# Fitting a nanobody to a DUF6979 protein

The target is a DUF6979 family protein from Erwiniaceae, possibly just one domain of it: MHKYSKAALITVEACASNLHLNLDDEWDKAIKTLGVSDKSCPKLAFKGLCSEGMVKGINPDRCLFKRESKNKNYAVKAANLLLTGHEADAKTLWGNVIHEKKAHNGQMFIVINLYNAGLLQKSNKSAE

The starting binder is a nanobody: EVQLVESGGGLVQAGGSLRLSCVASGIGQSHPSLAWYRQPPGNERDWVATILGGMRLYADSVKGRFTVSRDNAKNTLYLQMNSLEPEDTATYYCWDLINYIWGQGTLVTVSS

Predicted starting complex, target first:
């Protein structure tokens, strides 16, 4: 079971249904409801995708999380691979985005599950 | 546990219409986050449509021809398929995105 992927889907459902909800608050509620700890790797992967406008139904202009992070960069690269037709499981996708020995900690499950739900899109964030 | 049962498949001529149903049972709540997939003969499963958070999302190949809807009172997700083409021939699956549960599938055959 992909606990943090489920949290991401619950968060998207809530935030897409009510544009006034805070993304961070809904994520925190979802992980609490699922009985899991607040881990940064999957959280930053999910919020990083949202901040890039890569998650349908989530307006990046309202995303409070704007920090750059390695986990955001891994998630964005993996999402782009899936959107361009690369077939991949989590292990293969992780290998394509990591450049050194580092354990996968749930980031690719976020990306894959959003993709499988039809929720990923190319970044719609304005150019700098 | 949650169970999904698809129905409404069958044989239809090109240009025709079908409506598929996906009934959710087991838990007393409706399932707001469901998807339709299809598997053409000898091919992989392809995403068709998703209903989530008030959004209705469609694959480009079905946009404008297929419509997803939900009846929460009946715990039922519908897929209205219009202007069917032979390329729409597939087994159609309902999928619960949150609980990771597949239905058994319903076969749609579109003859030319």
């Amino acid at each position: 079971m992909h606990k943090y992927s489920k949290a991401a889907l619950i968060t998207v459902e809530a935030c897409a249904s009510n544009l006034h909800l805070n993304l961070d608050d809904e994520w925190d509620k979802a992980i609490k409801t699922l009985g899991v700890s607040d881990k940064s790797c999957p959280k930053l992967a999910f919020k990083g995708l949202c901040s890039e406008g890569m998650v349908k139904g989530i307006n990046p202009d309202r995303c409070l999380f704007k920090r750059e992070s390695k986990n955001k960069n891994y998630a964005v690269k993996a999402a782009n691979l899936l959107l361009t037709g690369h077939e991949a499981d989590a292990k293969t996708l992780w290998g394509n985005v990591i450049h050194e020995k580092k354990a996968h900690n749930g980031q690719m499950f976020i990306v894959i599950n959003l993709y499988n739900a039809g929720l990923l899109q190319k970044s719609n964030k304005s150019a700098e | 546990e949650v169970q999904l049962v698809e129905s409404g498949g069958g044989l239809v001529q090109a240009g025709g219409s079908l409506r598929l149903s996906c009934v959710a049972s087991g838990i007393g709540q409706s399932h707001p986050s469901l998807a339709w997939y299809r598997q053409p003969p000898g091919n992989e499963r392809d995403w068709v449509a998703t209903i989530l958070g008030g959004m209705r999302l469609y694959a480009d190949s079905v946009k404008g021809r297929f419509t997803v809807s939900r009846d929460n009172a009946k715990n039922t997700l519908y897929l209205q398929m219009n202007s069917l083409e032979p390329e729409d021939t597939a087994t159609y699956y309902c999928w619960d995105l949150i609980n990771y549960i597949w239905g058994q599938g319903t076969l749609v055959t579109v003859s030319s």

None of these binders has been made or tested; all structures and binding effects are predictions. Numbering is sequential along each chain, with no antibody scheme.

At the start, binder P32, S33, L52 and G53 line the target helix carrying V12, E13 and S17, while I98 rests on target K6 and L9. Binder Y37, W47, T50, W95 and L97 meet target residues 116 to 118, and M55 and L57 reach target K56. Each step changes the running best, initially this design, and is compared with it.

## The loops along the helices

Problem: In step 1, binder P32 touches target E13, T50 hydrogen-bonds to the target A117 backbone, and L52 lies against target V12 and E13. Is P32I+T50L+L52I predicted to harm or help the complex?

Solution: It is predicted to do great harm, and no reliable pose emerges. Leucine cannot make the threonine's hydrogen bond, which may contribute.

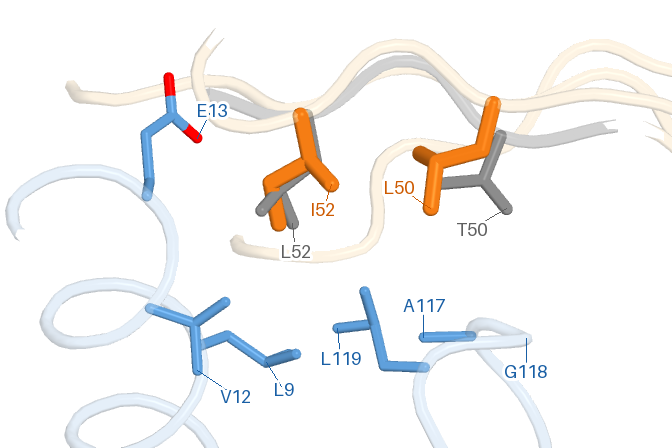
Binder L52I and T50L near target V12, E13 and A117, with old side chains gray, new ones orange and target residues blue. Dashes in these pictures mark polar contacts in a single prediction; the text counts only contacts that most of the models share.

Problem: In step 2, binder T50 bonds to target A117, and the G53 backbone to target S17. What affinity change is expected for T50Y+G53N?

Solution: A large decrease is expected, with no dependable placement. Both side chains grow, so crowding is plausible.

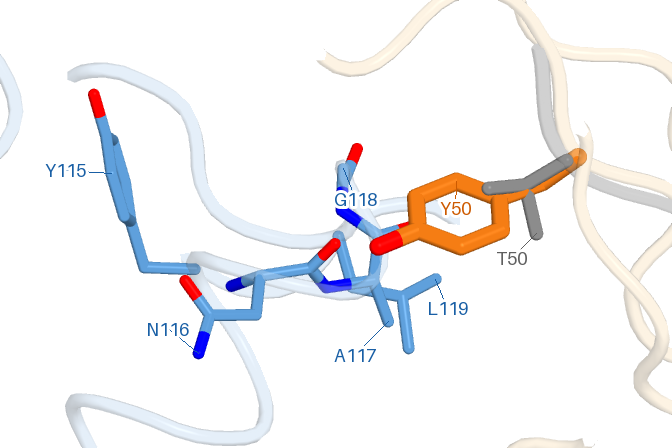
T50Y, laid onto the earlier pose, beside target N116, A117 and G118.

Problem: In step 3, binder S33 hydrogen-bonds to target E13, L52 touches target V12 and E13, and Y100 bonds to target N113. Would ordering S33A+L52S+Y100F give a better predicted binder?

Solution: No, a far worse one is predicted, and its pose is uncertain. Losing hydroxyls and a hydrophobic side chain together obscures the cause.

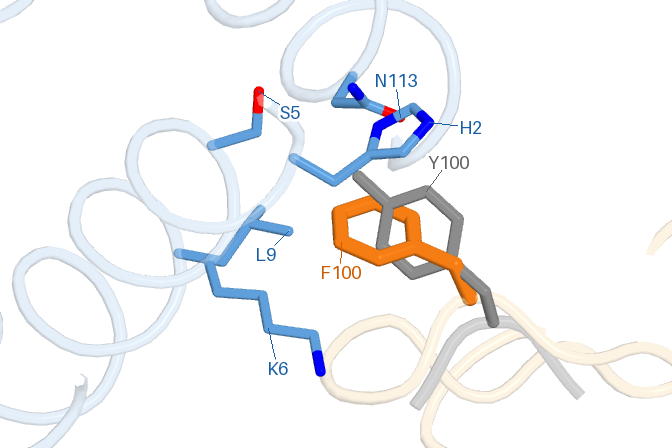
Y100F near target H2, K6 and N113.

Problem: In step 4, binder L97 in CDR3 rests against target A117. Does predicted binding get worse or better with L97V?

Solution: Better, most likely. Valine keeps A117 and adds target L9, suggesting that its compact branch fits between these nonpolar residues. This becomes the running best.

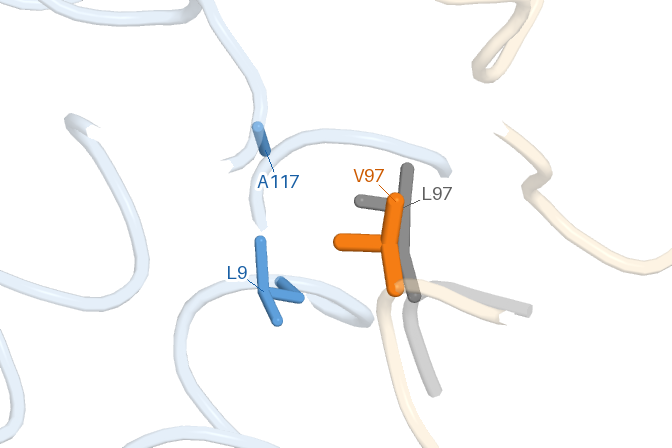
L97V with target L9 and A117.

## The K56 loop and the E13 face

Problem: In step 5, binder L57 in CDR2 touches target K56. True or false: L57Y and the running best have about equal predicted affinity?

Solution: False; predicted binding is worse. Tyrosine adds target L119 and a hydrogen bond to the target G57 backbone, but binder M55 loses target A16, K56 and G57. The ring may displace its neighbor.

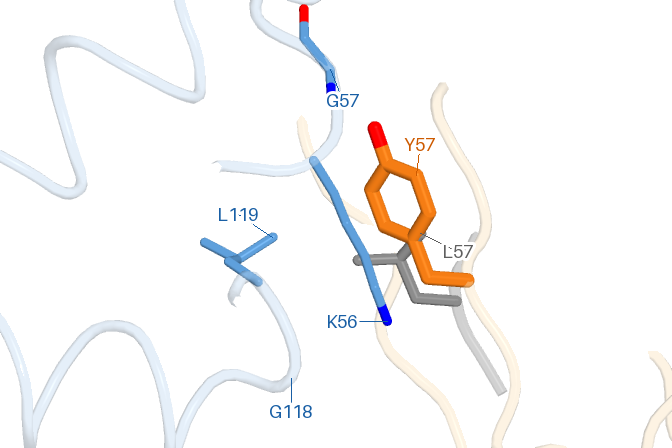
L57Y with target K56, G57 and L119.

Problem: In step 6, binder S33 bonds to target E13, T50 to target A117, and Y100 meets target H2 and N113. Is S33W+T50S+Y100R harmful or helpful to the modelled complex?

Solution: Very harmful, by prediction. The hydrogen bonds survive and tryptophan reaches target L9 and I10, but the binder shifts and its L52 leaves target V12 and E13. Added bulk may pry it away.

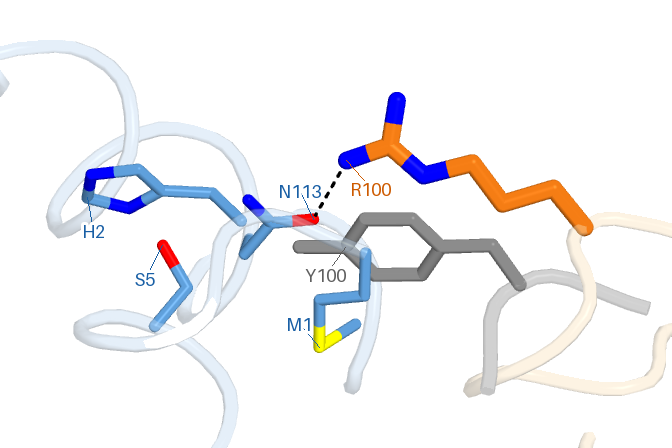
Y100R near target H2 and N113.

Problem: In step 7, binder G53 now only grazes target E13 and S17. How is affinity expected to change with G53Q?

Solution: It is expected to fall sharply. Glutamine rests on S17 and binder L57 gains target L119, but L52 loses target V12. A long side chain probably fits poorly so near the helix.

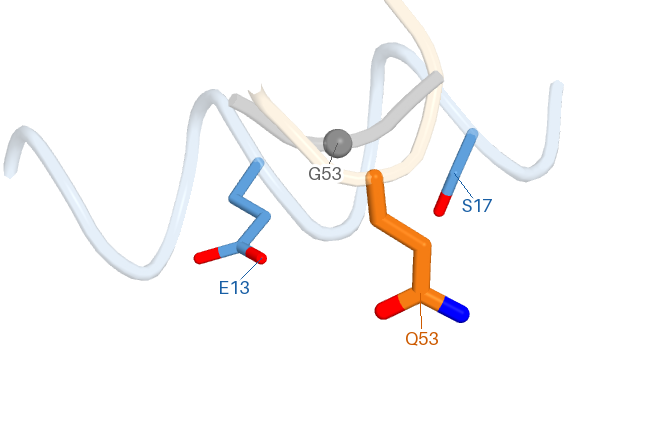
G53Q with target E13 and S17.

Problem: In step 8, binder S33 bonds to target E13 and L57 touches target K56. Is S33I+L57Y worth ordering for better predicted binding?

Solution: Yes, a better binder is predicted, and it becomes the running best. Isoleucine covers target L9 and E13, tyrosine repeats its step 5 contacts, and binder L52 gains target A16, although Y100 loses its hydrogen bond. Since L57Y alone hurt, S33I makes the difference, probably by burying nonpolar helix surface.

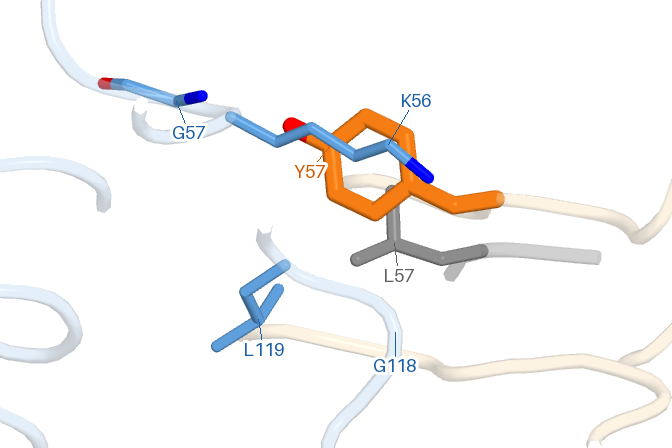
L57Y with target K56, G57, G118 and L119.

Problem: In step 9, binder L52 touches target E13 and A16, Y57 meets target K56, G57 and L119, and Y100 brushes target M1. Is predicted binding weaker or stronger with L52V+Y57V+Y100G?

Solution: Most likely neither, so the running best stays. The valines keep only E13 and K56, respectively, and glycine makes no lasting contact. Binder M55 regains K56, perhaps compensating.

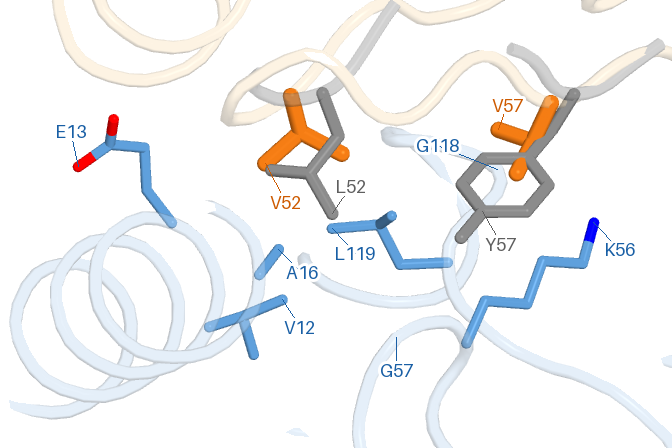
L52V and Y57V near target E13, A16, K56 and L119.

## Around target L9 and A117

Problem: In step 10, binder L52 touches target E13 and A16, Y57 lies along the target K56 loop, and V97 spans target L9 and A117. True or false: L52G+Y57E+V97Y leaves predicted binding about equal?

Solution: False; it is predicted to be far worse, with no trustworthy pose. Stripping position 52 or forcing a ring into 97 could each disrupt packing.

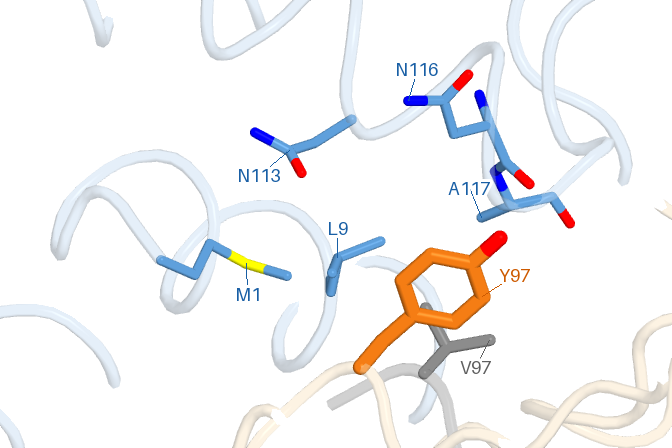
V97Y near target L9, N116 and A117.

Problem: In step 11, binder V97 touches target L9 and A117, and I98 covers target K6, L9 and I10. Should V97L+I98S harm or help the predicted complex?

Solution: It should harm it greatly. Leucine keeps only A117, and serine merely skims target M1 and K6. CDR3 thus lets go of L9, a likely cause.

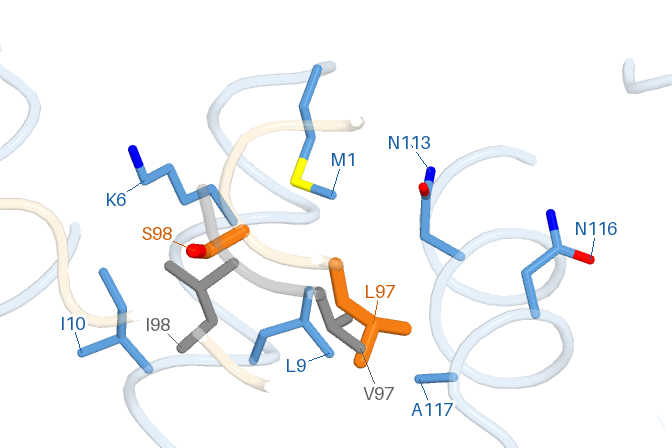
V97L and I98S near target K6, L9, I10 and A117.

Problem: In step 12, binder I33 covers target L9 and E13, T50 bonds to target A117, and Y57 meets the target K56 loop. What is the expected affinity change for I33S+T50I+Y57T?

Solution: A steep decrease is expected, without a credible pose. The blame is unresolved, but every variant lacking a hydroxyl at 50 has so far lost its placement.

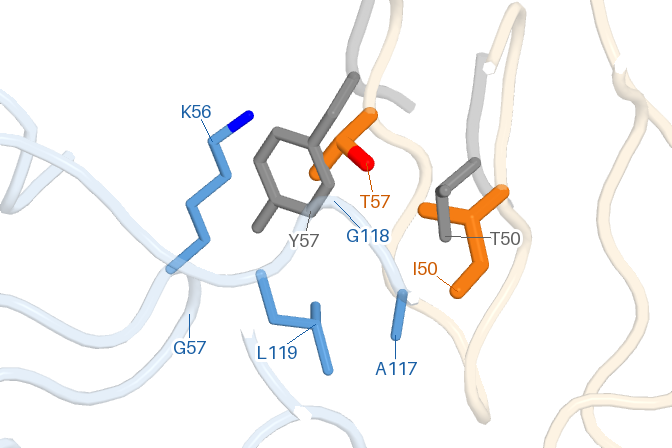
Y57T and T50I near target K56, A117 and L119.

Problem: In step 13, binder P32 touches target E13, I33 covers target L9 and E13, and Y57 meets target K56, G57 and L119. Would ordering P32A+I33N+Y57W improve predicted binding?

Solution: No, a much worse binder is predicted. Alanine drifts free, tryptophan touches the same residues as tyrosine, and asparagine bonds to E13 but abandons L9. That bond may be poor payment for lost nonpolar packing.

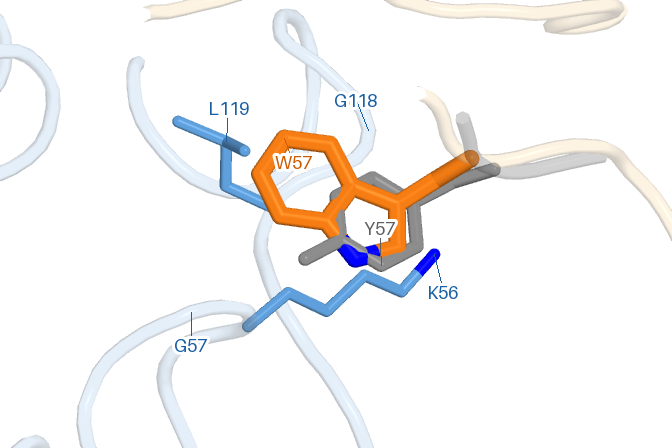
Y57W with target K56, G57 and L119.

Problem: In step 14, binder P32 touches target E13, T50 bonds to target A117, and V97 spans target L9 and A117. Does modelled binding worsen or improve with P32G+T50H+V97M?

Solution: It most likely worsens greatly, and the pose is unresolved. A more flexible CDR1 and larger side chains beside A117 are both suspects.

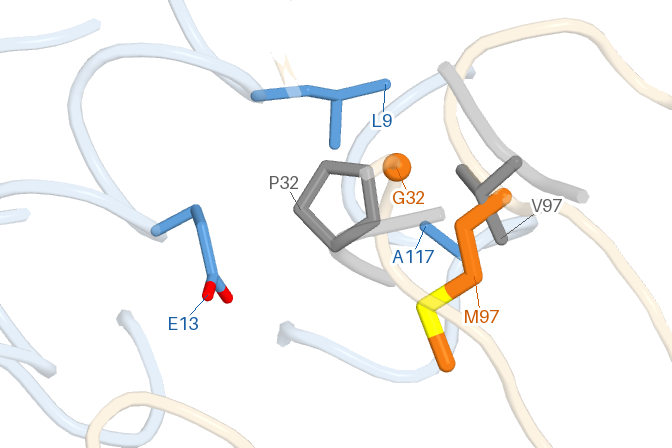
V97M and P32G near target L9, E13 and A117.

Problem: In step 15, binder I33 and V97 share target L9, also touching target E13 and A117, respectively. True or false: I33T+V97L is predicted to match the running best?

Solution: False; predicted binding is far weaker. Threonine bonds to E13 and leucine keeps A117, but neither reaches L9, which again appears important.

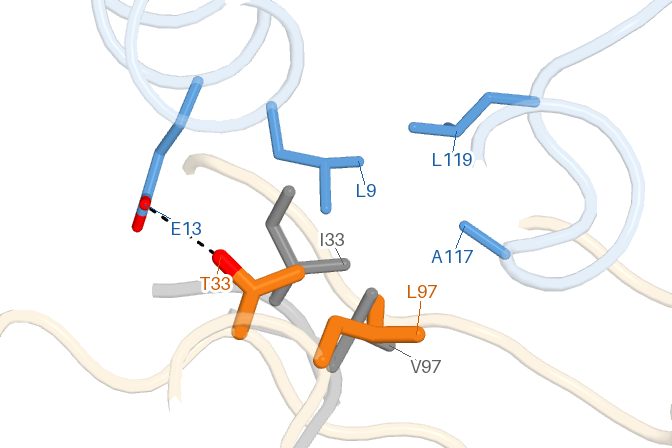
V97L and I33T near target L9, E13 and A117.

## Across the helix face and its edges

Problem: In step 16, binder L52 touches target E13 and A16, I98 covers target K6, L9 and I10, and N99 grazes target K6. Is L52N+I98V+N99S predicted to be harmful or helpful?

Solution: Very harmful, by prediction. Asparagine keeps only E13, valine only K6, and serine has no stable partner. Reduced nonpolar coverage is the likely cost.

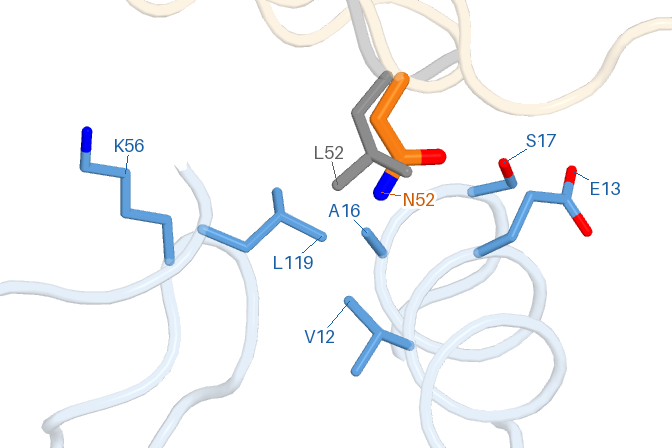
L52N near target V12, E13 and A16.

Problem: In step 17, binder Y57 meets target K56, G57 and L119, and I98 covers target K6, L9 and I10. What should happen to computed affinity with Y57F+I98D?

Solution: It should drop heavily. Phenylalanine keeps K56 and L119, and aspartate forms a salt bridge with K6, but the pose moves and binder P32 and I33 leave target E13. Charge pairing seems unable to replace isoleucine's packing.

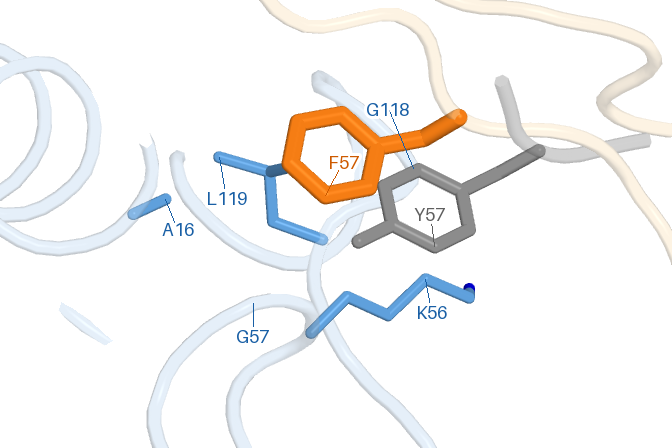
Y57F near target K56, G57 and L119.

Problem: In step 18, binder P32 touches target E13, while G53 and Y100 only brush target S17 and M1, respectively. Would ordering P32V+G53S+Y100D give a better predicted binder?

Solution: Yes, a better one is predicted, and it becomes the running best. Valine just grazes E13, aspartate touches M1, and serine nestles against target A16 and hydrogen-bonds to S17. Binder H31 now bonds to E13, and I33 and L52 reach target L119. Serine may be small enough to fit where glutamine struggled, though no change is isolated.

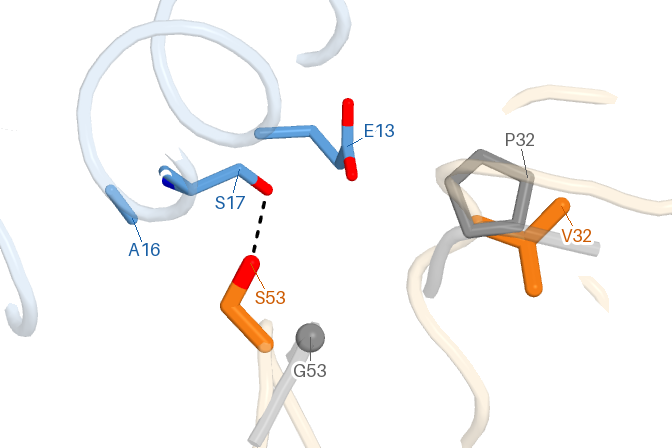
G53S and P32V with target E13, A16 and S17.

Problem: In step 19, binder S53 meets target A16 and S17, Y57 touches target K56 and L119, and D100 touches target M1. Does predicted binding get worse or better with S53D+Y57I+D100L?

Solution: Worse, most likely. Aspartate keeps the S17 bond and leucine keeps M1, but binder positions 52 and 53 lose A16, and 33 and 57 lose L119. That thinner packing may explain it.

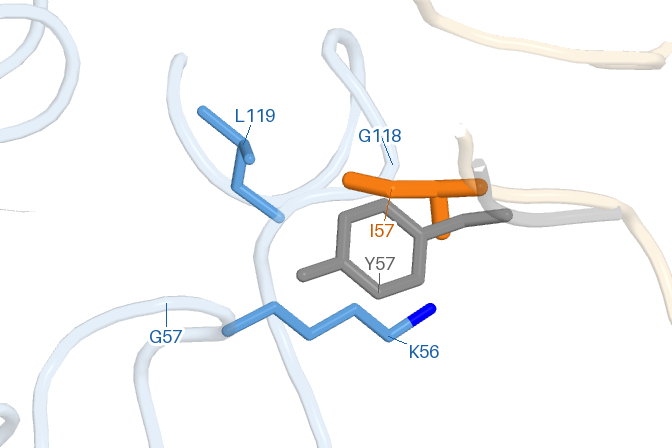
Y57I near target K56, G57 and L119.

## What this target wants

The best design comes from step 18 and carries P32V+S33I+G53S+L57Y+L97V+Y100D: EVQLVESGGGLVQAGGSLRLSCVASGIGQSHVILAWYRQPPGNERDWVATILSGMRYYADSVKGRFTVSRDNAKNTLYLQMNSLEPEDTATYYCWDVINDIWGQGTLVTVSS

It is predicted to bind far better than the start, with a confidently modelled interface.

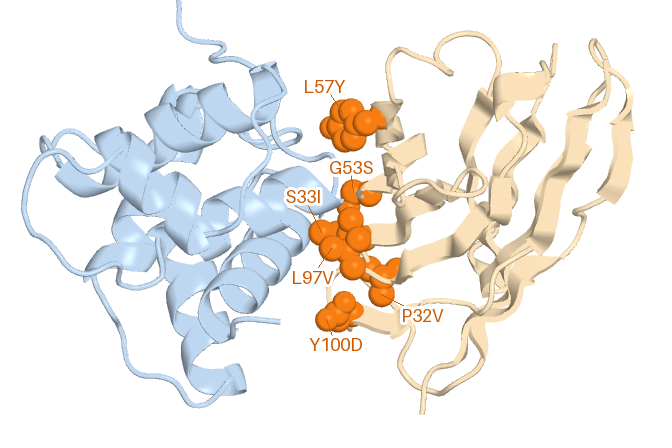
The final complex, target pale blue and binder pale orange, with side chains that differ from the start as orange spheres.

The predictions favor branched, nonpolar side chains around target L9: isoleucine at binder 33, valine at 97 and isoleucine at 98. They also favor leucine at 52, spanning target V12, E13, A16 and L119, though valine is tolerated in one combination.

Small hydroxyl side chains suit binder 50 and 53, with threonine bonding to the target A117 backbone and serine to target S17. Binder H31 supplies a hydrogen bond to target E13, while Y37, W47 and W95, never varied, hold target N116 and G118. Tyrosine at 57 covers target K56 and L119 but is unfavorable on its own, and position 100 appears more forgiving.

The predictions argue against bulk at 50 or 97, a long side chain at 53, and giving up nonpolar packing at 33 or 98 for a hydrogen bond or salt bridge. Most of these warnings come from combined changes, so they remain inferences.